# Designing an Antibody Against Bud Emergence Protein 1

The target is bud emergence protein 1 from Saccharomycetales, possibly one domain of it.

Target sequence: GPLGSLYAIVLYDFKAEKADELTTYVGENLFICAHHNCEWFIAKPIGRLGGPGLVPVGFVSIIDIATGYATGNDVIEDIKSVNLPTVQEWKSNIARYKASNISLGSVE

Starting antibody, heavy-chain and light-chain, each numbered sequentially: VH: QVQLVQSGAEVKKPGASVKVSCKASGYNSRIASVQWVRQAPGQGLEWMGEITYLYGLTEYTENFKDRVTMTRDTSTSTVYMELSSLRSEDTAVYYCARLRFTMEGHLYLDVWGQGTLVTVSS VL: DIQMTQSPSSLSASVGDRVTITCGASENIDDDLNWYQQKPGKAPKLLIYGADNLEDGVPSRFSGSGSGTDFTLTISSLQPEDFATYYCQNDYGGIFTFGQGTKVEIK

Modelled complex:
Amino acid sequence: GPLGSLYAIVLYDFKAEKADELTTYVGENLFICAHHNCEWFIAKPIGRLGGPGLVPVGFVSIIDIATGYATGNDVIEDIKSVNLPTVQEWKSNIARYKASNISLGSVE
Amino acid sequence: QVQLVQSGAEVKKPGASVKVSCKASGYNSRIASVQWVRQAPGQGLEWMGEITYLYGLTEYTENFKDRVTMTRDTSTSTVYMELSSLRSEDTAVYYCARLRFTMEGHLYLDVWGQGTLVTVSS
Amino acid sequence: DIQMTQSPSSLSASVGDRVTITCGASENIDDDLNWYQQKPGKAPKLLIYGADNLEDGVPSRFSGSGSGTDFTLTISSLQPEDFATYYCQNDYGGIFTFGQGTKVEIK
Repeated sequence: GPLGSLYAIVLYDFKAEKADELTTYVGENLFICAHHNCEWFIAKPIGRLGGPGLVPVGFVSIIDIATGYATGNDVIEDIKSVNLPTVQEWKSNIARYKASNISLGSVE
Repeated sequence: QVQLVQSGAEVKKPGASVKVSCKASGYNSRIASVQWVRQAPGQGLEWMGEITYLYGLTEYTENFKDRVTMTRDTSTSTVYMELSSLRSEDTAVYYCARLRFTMEGHLYLDVWGQGTLVTVSS
Repeated sequence: DIQMTQSPSSLSASVGDRVTITCGASENIDDDLNWYQQKPGKAPKLLIYGADNLEDGVPSRFSGSGSGTDFTLTISSLQPEDFATYYCQNDYGGIFTFGQGTKVEIK
């Protein structure tokens, strides 16, 4: 089924320590694809090339797209409200998508 | 560079409690999920449980669930492990370790504290 | 819980030897297995995560392999600093268990 997503603004500069982390800067907008244990997000920057990569949940504010303001909720509530996938669920859906595309391309 | 610095060694009597602290320092330290692992003298490593930093969600093994409490103080980037009703077999070095996670879904302990020796003797 | 069994419990080896340590899981854990090195009086140090991924800063003489239930840590040419105890650890399903350890000693 369809998986939810969230929209966020960066509150604090985050410098990646590992290759799969996303360096990001205060004021940037991020598209949020998945979470791990409500502590990390998989995110993509909106205004530039980069990602996807890991960003700490505490470094961003979830934004209500309709209003442009912070949701004001605990992040757990926002995650549940859109059914944001876990990283494993997100990874599994990407793997199924790639396998499906490979099968279709092979058949032609 | 992330470091985990634990509180000092403790000597306790049977039946008492001990509370070990684990302070994170360095970039991004305030957001680390932390696991606790102990090692009795001459023995292997035994996982005790995990606390997530931001929301304080805990998971304990069956062996410890009735006696362990993990908490955190986000204002000081410190995690605590309290073990109650101490017995002589609880004599061990107690480690905290940062849980890391990859986009491929792997979980591992990449930074460890120096360890805290807790000795339980009558 | 998933039980992790390491083999051998200890071994003696010389500098330059190829050393192989195995870790068996009581049930399928995919590639959710990590390897740690511990020297006396020190905290464990991560070597390998996800069965075969070398942690940054770990020498390339260390390698891991396996999936499912059977895993291997290999040291291609043992160095003096490699005499230590090695632990495997599963992280499958969010429950973590360690193997009993393998002590690598000087022959």

Structures and effects here are computed by a structure prediction model that scores the interface; none has been confirmed by experiment.

## Heavy-chain CDR loops

What happens when three heavy-chain residues change at once: Tyr53 to Pro in CDR-H2, with Arg100 to Leu and Met103 to Leu in CDR-H3? Together they remove an aromatic ring and a positive charge, and swap one nonpolar side chain for another.

Result: predicted affinity falls, and the starting design remains the best design so far. The model settles on no reliable placement of the antibody before or after, so contacts cannot explain the loss or divide it among the three substitutions.

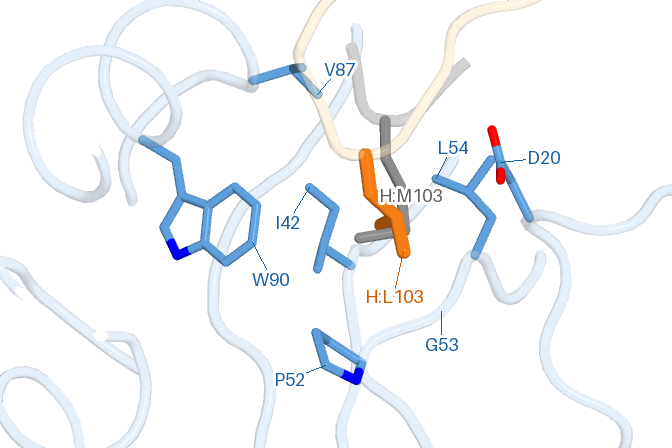
Close-up of heavy-chain Met103 to Leu, with the old side chain in gray, the new one in orange, and target Asp20, Ile42, Pro52, Gly53, Leu54, Val87 and Trp90 in blue. Each close-up shows one of several predicted models, with close polar atoms joined by dashes; the discussion ignores those that don't recur across predictions.

Does CDR-H2 do better with a greasier residue, heavy-chain Thr52 to Ile? The substitution trades a small side chain with a hydroxyl for a purely nonpolar one.

Result: the substitution is predicted to destabilize the complex and is not kept. Again neither version has a dependable placement, so the cause stays open.

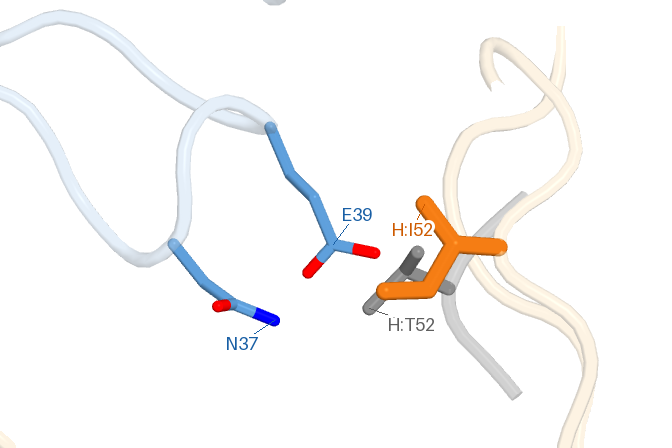
Close-up of heavy-chain Thr52 to Ile, with target Asn37 and Glu39.

Can polarity and charge be rearranged across two loops? This step combines heavy-chain Asn28 to Leu in CDR-H1 with Arg98 to Asn and Tyr108 to Asp in CDR-H3.

Result: a predicted loss, so all three are dropped. With no trustworthy contacts on either side of the comparison, the step cannot say which substitution matters.

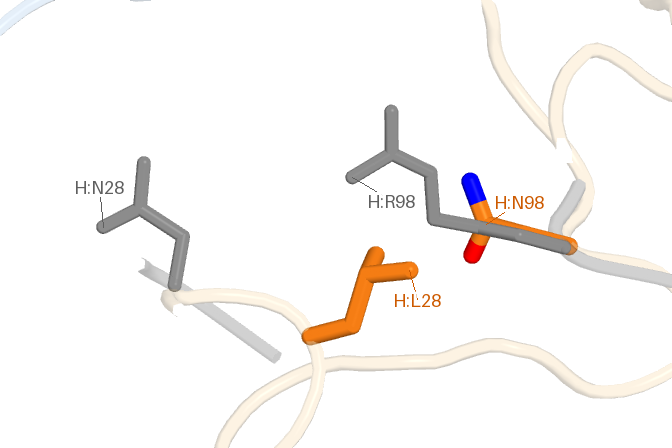
Close-up of heavy-chain Asn28 to Leu and Arg98 to Asn, the old binder laid onto the new pose, with no target residue close enough to be drawn.

## Heavy-chain CDR-H2

What does an aromatic side chain do at the middle of CDR-H2, with heavy-chain Leu54 to Tyr?

Result: predicted affinity rises, and Tyr54 is carried forward. The model now places the antibody with confidence, which it did not do for the starting design. Tyr54 lies against target Val57 and Gly58, while its backbone hydrogen-bonds to target Glu39. The larger ring probably offers more surface to this patch, though the old leucine has no reliable contacts for comparison.

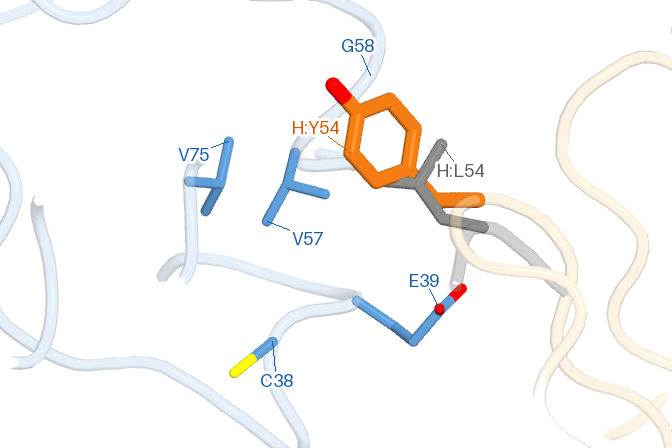
Close-up of heavy-chain Leu54 to Tyr, with target Cys38, Glu39, Val57, Gly58 and Val75.

With Tyr54 in place, how does heavy-chain Thr52 to Ile fare?

Result: predicted affinity falls sharply, and Thr52 stays. In the best design so far, Thr52 hydrogen-bonds to target Glu39 and rests against it. With Ile52 the model loses its confident placement. Isoleucine's side chain cannot hydrogen-bond, which likely leaves the acidic Glu39 without a suitable partner here.

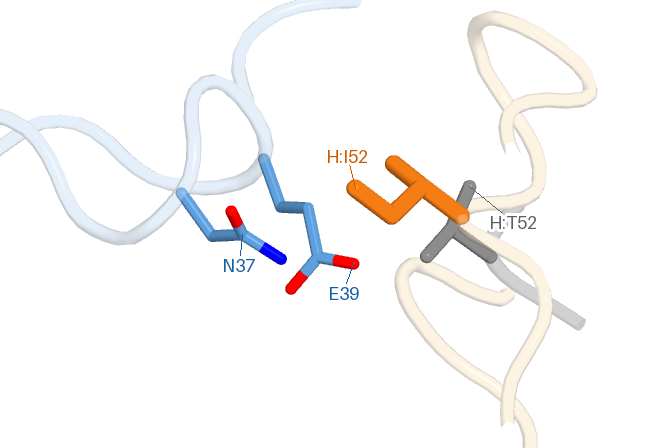
Close-up of heavy-chain Thr52 to Ile in the Tyr54 design, with target Asn37 and Glu39.

## Between CDR-H2 and CDR-H3

Can both loops take new side chains together? The substitutions are heavy-chain Tyr55 to Trp in CDR-H2, and Thr102 to Tyr and Met103 to Asn in CDR-H3.

Result: a large predicted loss, and none is kept. Beforehand, the Tyr55 side chain hydrogen-bonds to the backbone of target Val75 and Ile76 and lies against Ile76, while its own backbone bonds to Glu39. Thr102 makes only slight contact with target Asp20 and Leu54. Met103 nestles against Asp20, Ile42, Pro52, Gly53 and Leu54, with a backbone hydrogen bond to Asp20. Afterwards no placement is reliable. Polar asparagine may suit Met103's largely nonpolar surroundings poorly, but the three effects cannot be separated.

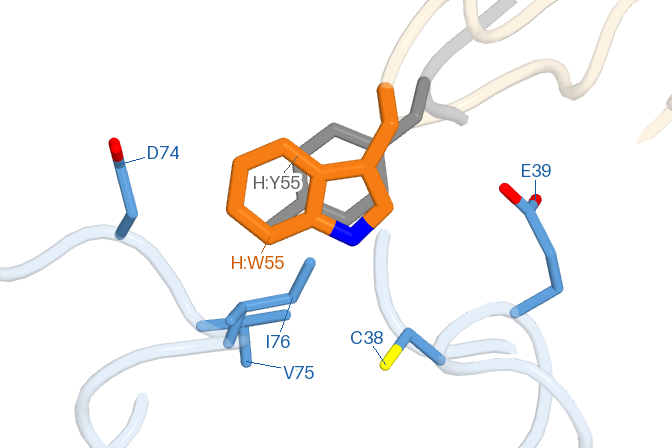
Close-up of heavy-chain Tyr55 to Trp, with target Cys38, Glu39, Asp74, Val75 and Ile76.

What if a charge in CDR-H3 is reversed, with heavy-chain Arg100 to Asp?

Result: this single substitution is predicted to destabilize the complex strongly, so Arg100 stays. Arg100 forms a salt bridge with target Glu21. Aspartate is negative, so it would probably repel that glutamate, and the model finds no confident placement for it.

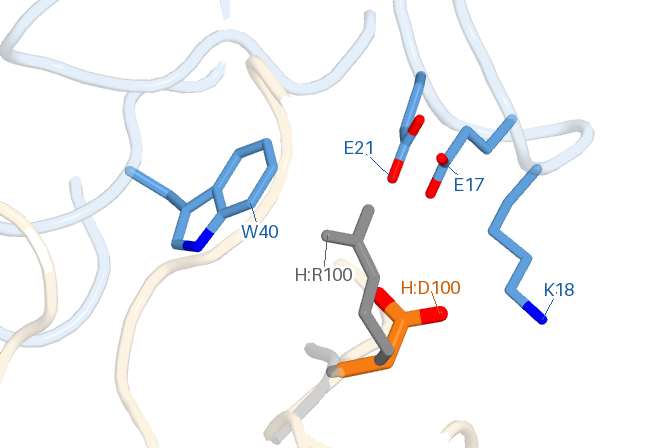
Close-up of heavy-chain Arg100 to Asp, the variant laid onto the earlier design's pose, with target Glu17, Lys18, Glu21 and Trp40.

Is there a benefit to a bigger nonpolar group near the end of CDR-H3, with heavy-chain Leu107 to Phe?

Result: predicted affinity is essentially unchanged, and Leu107 is retained. Both side chains lie against target His36, so the extra size seems to add little.

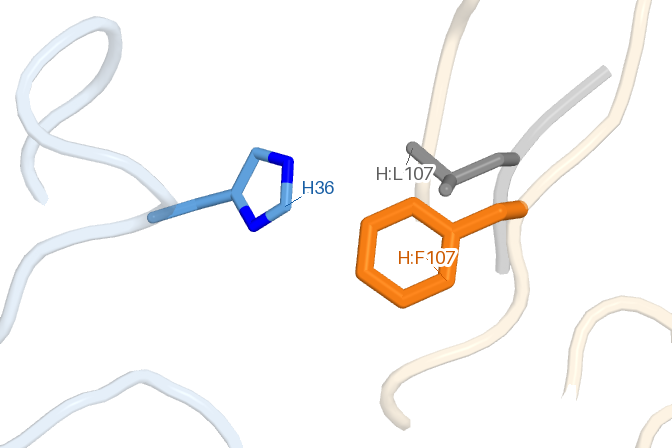
Close-up of heavy-chain Leu107 to Phe, with target His36.

Back in CDR-H2, can the aromatic ring at position 53 go, with heavy-chain Tyr53 to Val?

Result: a predicted loss, and Tyr53 remains. Its only listed contact is a backbone hydrogen bond to target Glu39, and the valine version has no reliable placement. Since valine also has a backbone able to form such a bond, the contacts do not explain why the side chain matters.

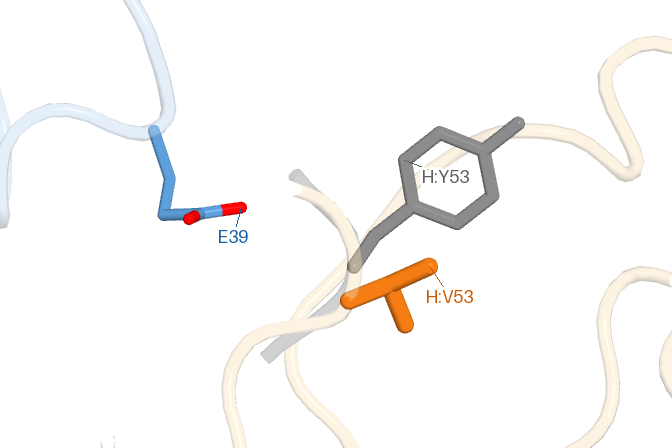
Close-up of heavy-chain Tyr53 to Val, with target Glu39.

What does a smaller, non-aromatic side chain do within CDR-H3, with heavy-chain Phe101 to Leu?

Result: predicted affinity rises by a large margin, and Leu101 joins Tyr54 in the best design so far. Phe101 rests against target His36, Leu54 and Val87; Leu101 keeps the first two and exchanges Val87 for Trp40. Elsewhere, heavy-chain Asp110 comes to lie against target Lys18. The more compact leucine may simply fit this nonpolar site better.

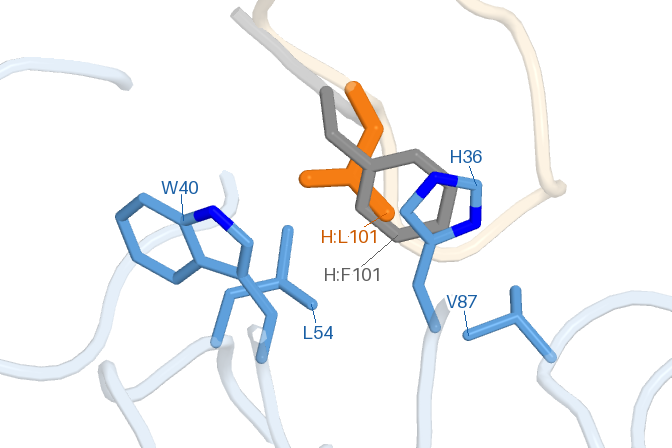
Close-up of heavy-chain Phe101 to Leu, with target His36, Trp40, Leu54 and Val87.

Does Leu101 change the answer for heavy-chain Thr52 to Ile?

Result: another large predicted loss, so threonine stays. Thr52 still hydrogen-bonds to target Glu39 and sits against it, and the isoleucine version again has no confident placement. The lost polar partner remains the likeliest explanation.

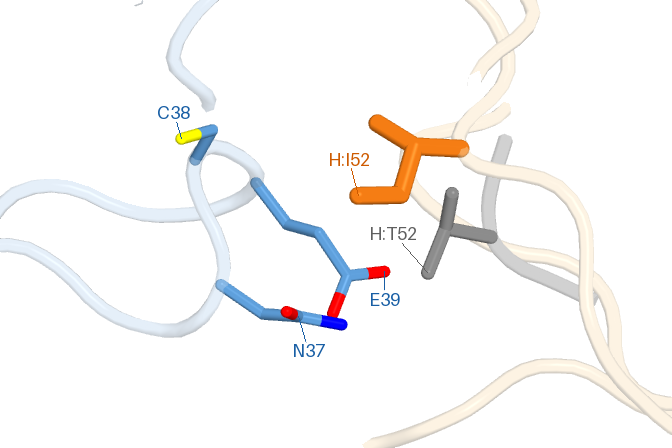
Close-up of heavy-chain Thr52 to Ile in the Leu101 design, with target Asn37, Cys38 and Glu39.

## CDR-H1 and CDR-H3

Can charge be moved from one loop to the other? Heavy-chain Tyr27 to Arg in CDR-H1 is joined by Arg98 to Asn and Tyr108 to Glu in CDR-H3.

Result: the trio is predicted to destabilize the complex severely and is rejected. Tyr27 had touched target Lys15 and hydrogen-bonded to its backbone; Arg27 instead forms a salt bridge with target Glu17. Arg98 had made that salt bridge, despite sitting near the like-charged Lys18, whereas Asn98 makes no lasting contact. Nor does Glu108, where Tyr108 had only grazed Lys18. Heavy-chain Arg100 gains a salt bridge with Asp20 but crowds Lys18, another positive charge. Heavy-chain Asn28 loses hydrogen bonds to Glu17 and the Lys15 backbone, and Ile31 loses Trp40. One new salt bridge apparently does not repay these losses, though no single substitution can be blamed.

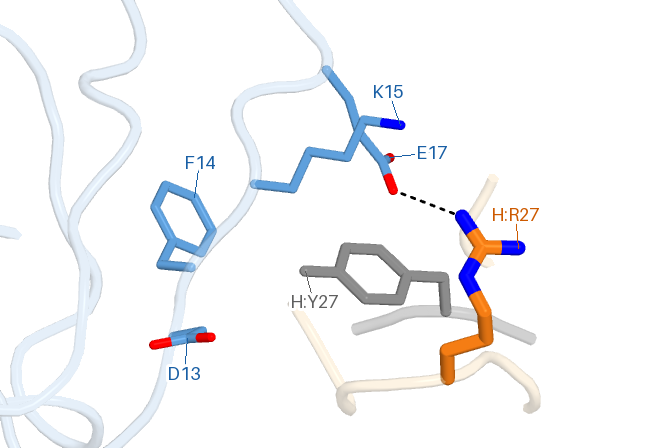
Close-up of heavy-chain Tyr27 to Arg, with target Asp13, Phe14, Lys15 and Glu17.

How much side chain does CDR-H1 need at position 31, with heavy-chain Ile31 to Ala?

Result: predicted affinity barely moves, and Ile31 is retained. Isoleucine rests against target Trp40, Pro56 and Phe59; the smaller alanine reaches only Pro56. Tyr27 also loses its hydrogen bond to the Lys15 backbone, but heavy-chain Arg30 now covers Phe59, which may partly compensate.

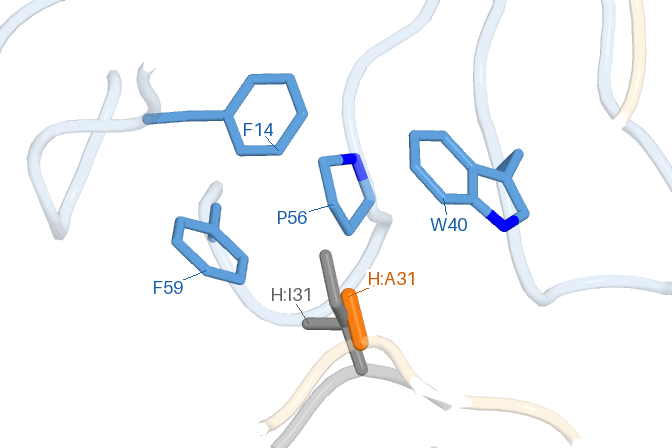
Close-up of heavy-chain Ile31 to Ala, with target Phe14, Trp40, Pro56 and Phe59.

And if the CDR-H3 side chain at position 107 shrinks, with heavy-chain Leu107 to Val?

Result: no meaningful predicted change, so leucine stays. Contact with target His36 becomes slight, while heavy-chain Glu50 gains a hydrogen bond to target Asn37. That gain may offset the thinner contact.

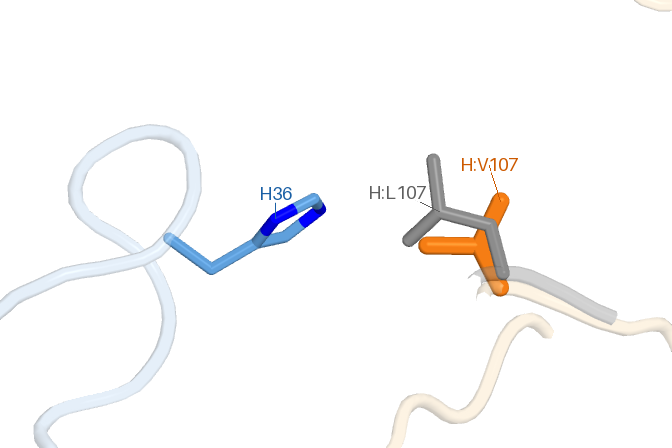
Close-up of heavy-chain Leu107 to Val, with target His36.

What do three modest changes do together: heavy-chain Ala32 to Gly in CDR-H1, with Leu99 to Gln and Met103 to Leu in CDR-H3?

Result: a predicted gain, and all three are carried forward. Ala32 and Leu99 had made no lasting target contact. Gly32 now lightly meets Glu39 and Trp40, and Gln99 hydrogen-bonds to His36. Leu103 keeps Met103's backbone bond to Asp20 and its contacts with Asp20, Ile42, Pro52 and Gly53, losing only Leu54. Nearby, Glu50 hydrogen-bonds to Asn37, Thr52 touches Asn37, and Leu57 replaces Tyr55 against Cys38. Glutamine's added polarity may help, but the step does not isolate it.

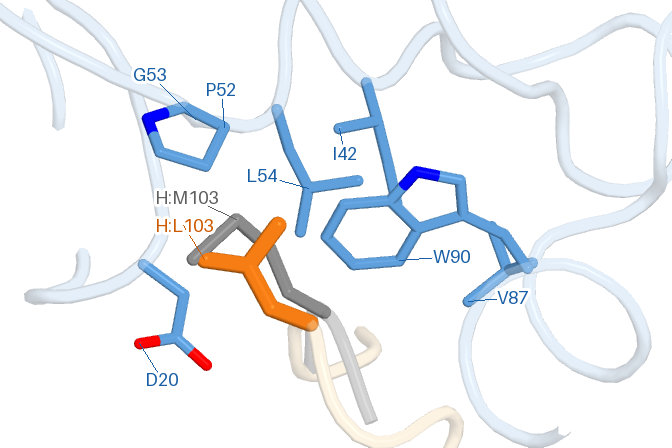
Close-up of heavy-chain Met103 to Leu, with target Asp20, Ile42, Pro52, Gly53, Leu54, Val87 and Trp90.

## The assembled interface

The best design overall is this last one. It carries five heavy-chain substitutions: Ala32 to Gly, Leu54 to Tyr, Leu99 to Gln, Phe101 to Leu and Met103 to Leu. Its predicted gain over the starting design is large, and its modelled interface is confident.

Final design: VH: QVQLVQSGAEVKKPGASVKVSCKASGYNSRIGSVQWVRQAPGQGLEWMGEITYYYGLTEYTENFKDRVTMTRDTSTSTVYMELSSLRSEDTAVYYCARQRLTLEGHLYLDVWGQGTLVTVSS VL: DIQMTQSPSSLSASVGDRVTITCGASENIDDDLNWYQQKPGKAPKLLIYGADNLEDGVPSRFSGSGSGTDFTLTISSLQPEDFATYYCQNDYGGIFTFGQGTKVEIK

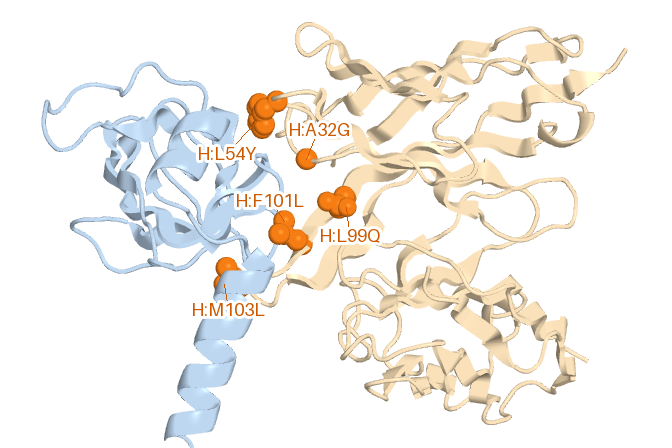
The whole final complex, with the target in pale blue, the binder in pale orange, and side chains that differ from the start as orange spheres.

## What this target wants from a binder

The predictions favor a heavy-chain interface that matches each patch of the target in kind. In CDR-H2, they favor a small hydroxyl-bearing residue at 52, beside target Glu39; isoleucine loses there in every background tried. Tyrosine is favored at 54, against Val57 and Gly58, and at 53, although the reason at 53 is unclear. Tyr55 reaches the backbone of Val75, but its replacement was tried only alongside others.

In CDR-H3, the predictions favor a positive charge at 100, facing Glu17 and Glu21, and warn against a negative one. Arg98 also pairs with Glu17, though its own importance is not isolated. Leucine is preferred to phenylalanine at 101, among His36, Trp40 and Leu54. Position 103 sits in a mostly nonpolar site where leucine and methionine both appear workable; asparagine there was part of a losing combination. Gln99 is promising but untested alone.

Some positions are forgiving: 107 accepts leucine, phenylalanine or valine, and 31 accepts alanine, with little predicted change. Around Lys18, negative partners such as heavy-chain Asp110 and light-chain Glu55 form salt bridges in the final model. The main things to avoid are nonpolar side chains where Glu39 needs a polar partner, and negative charge facing the target's acidic residues.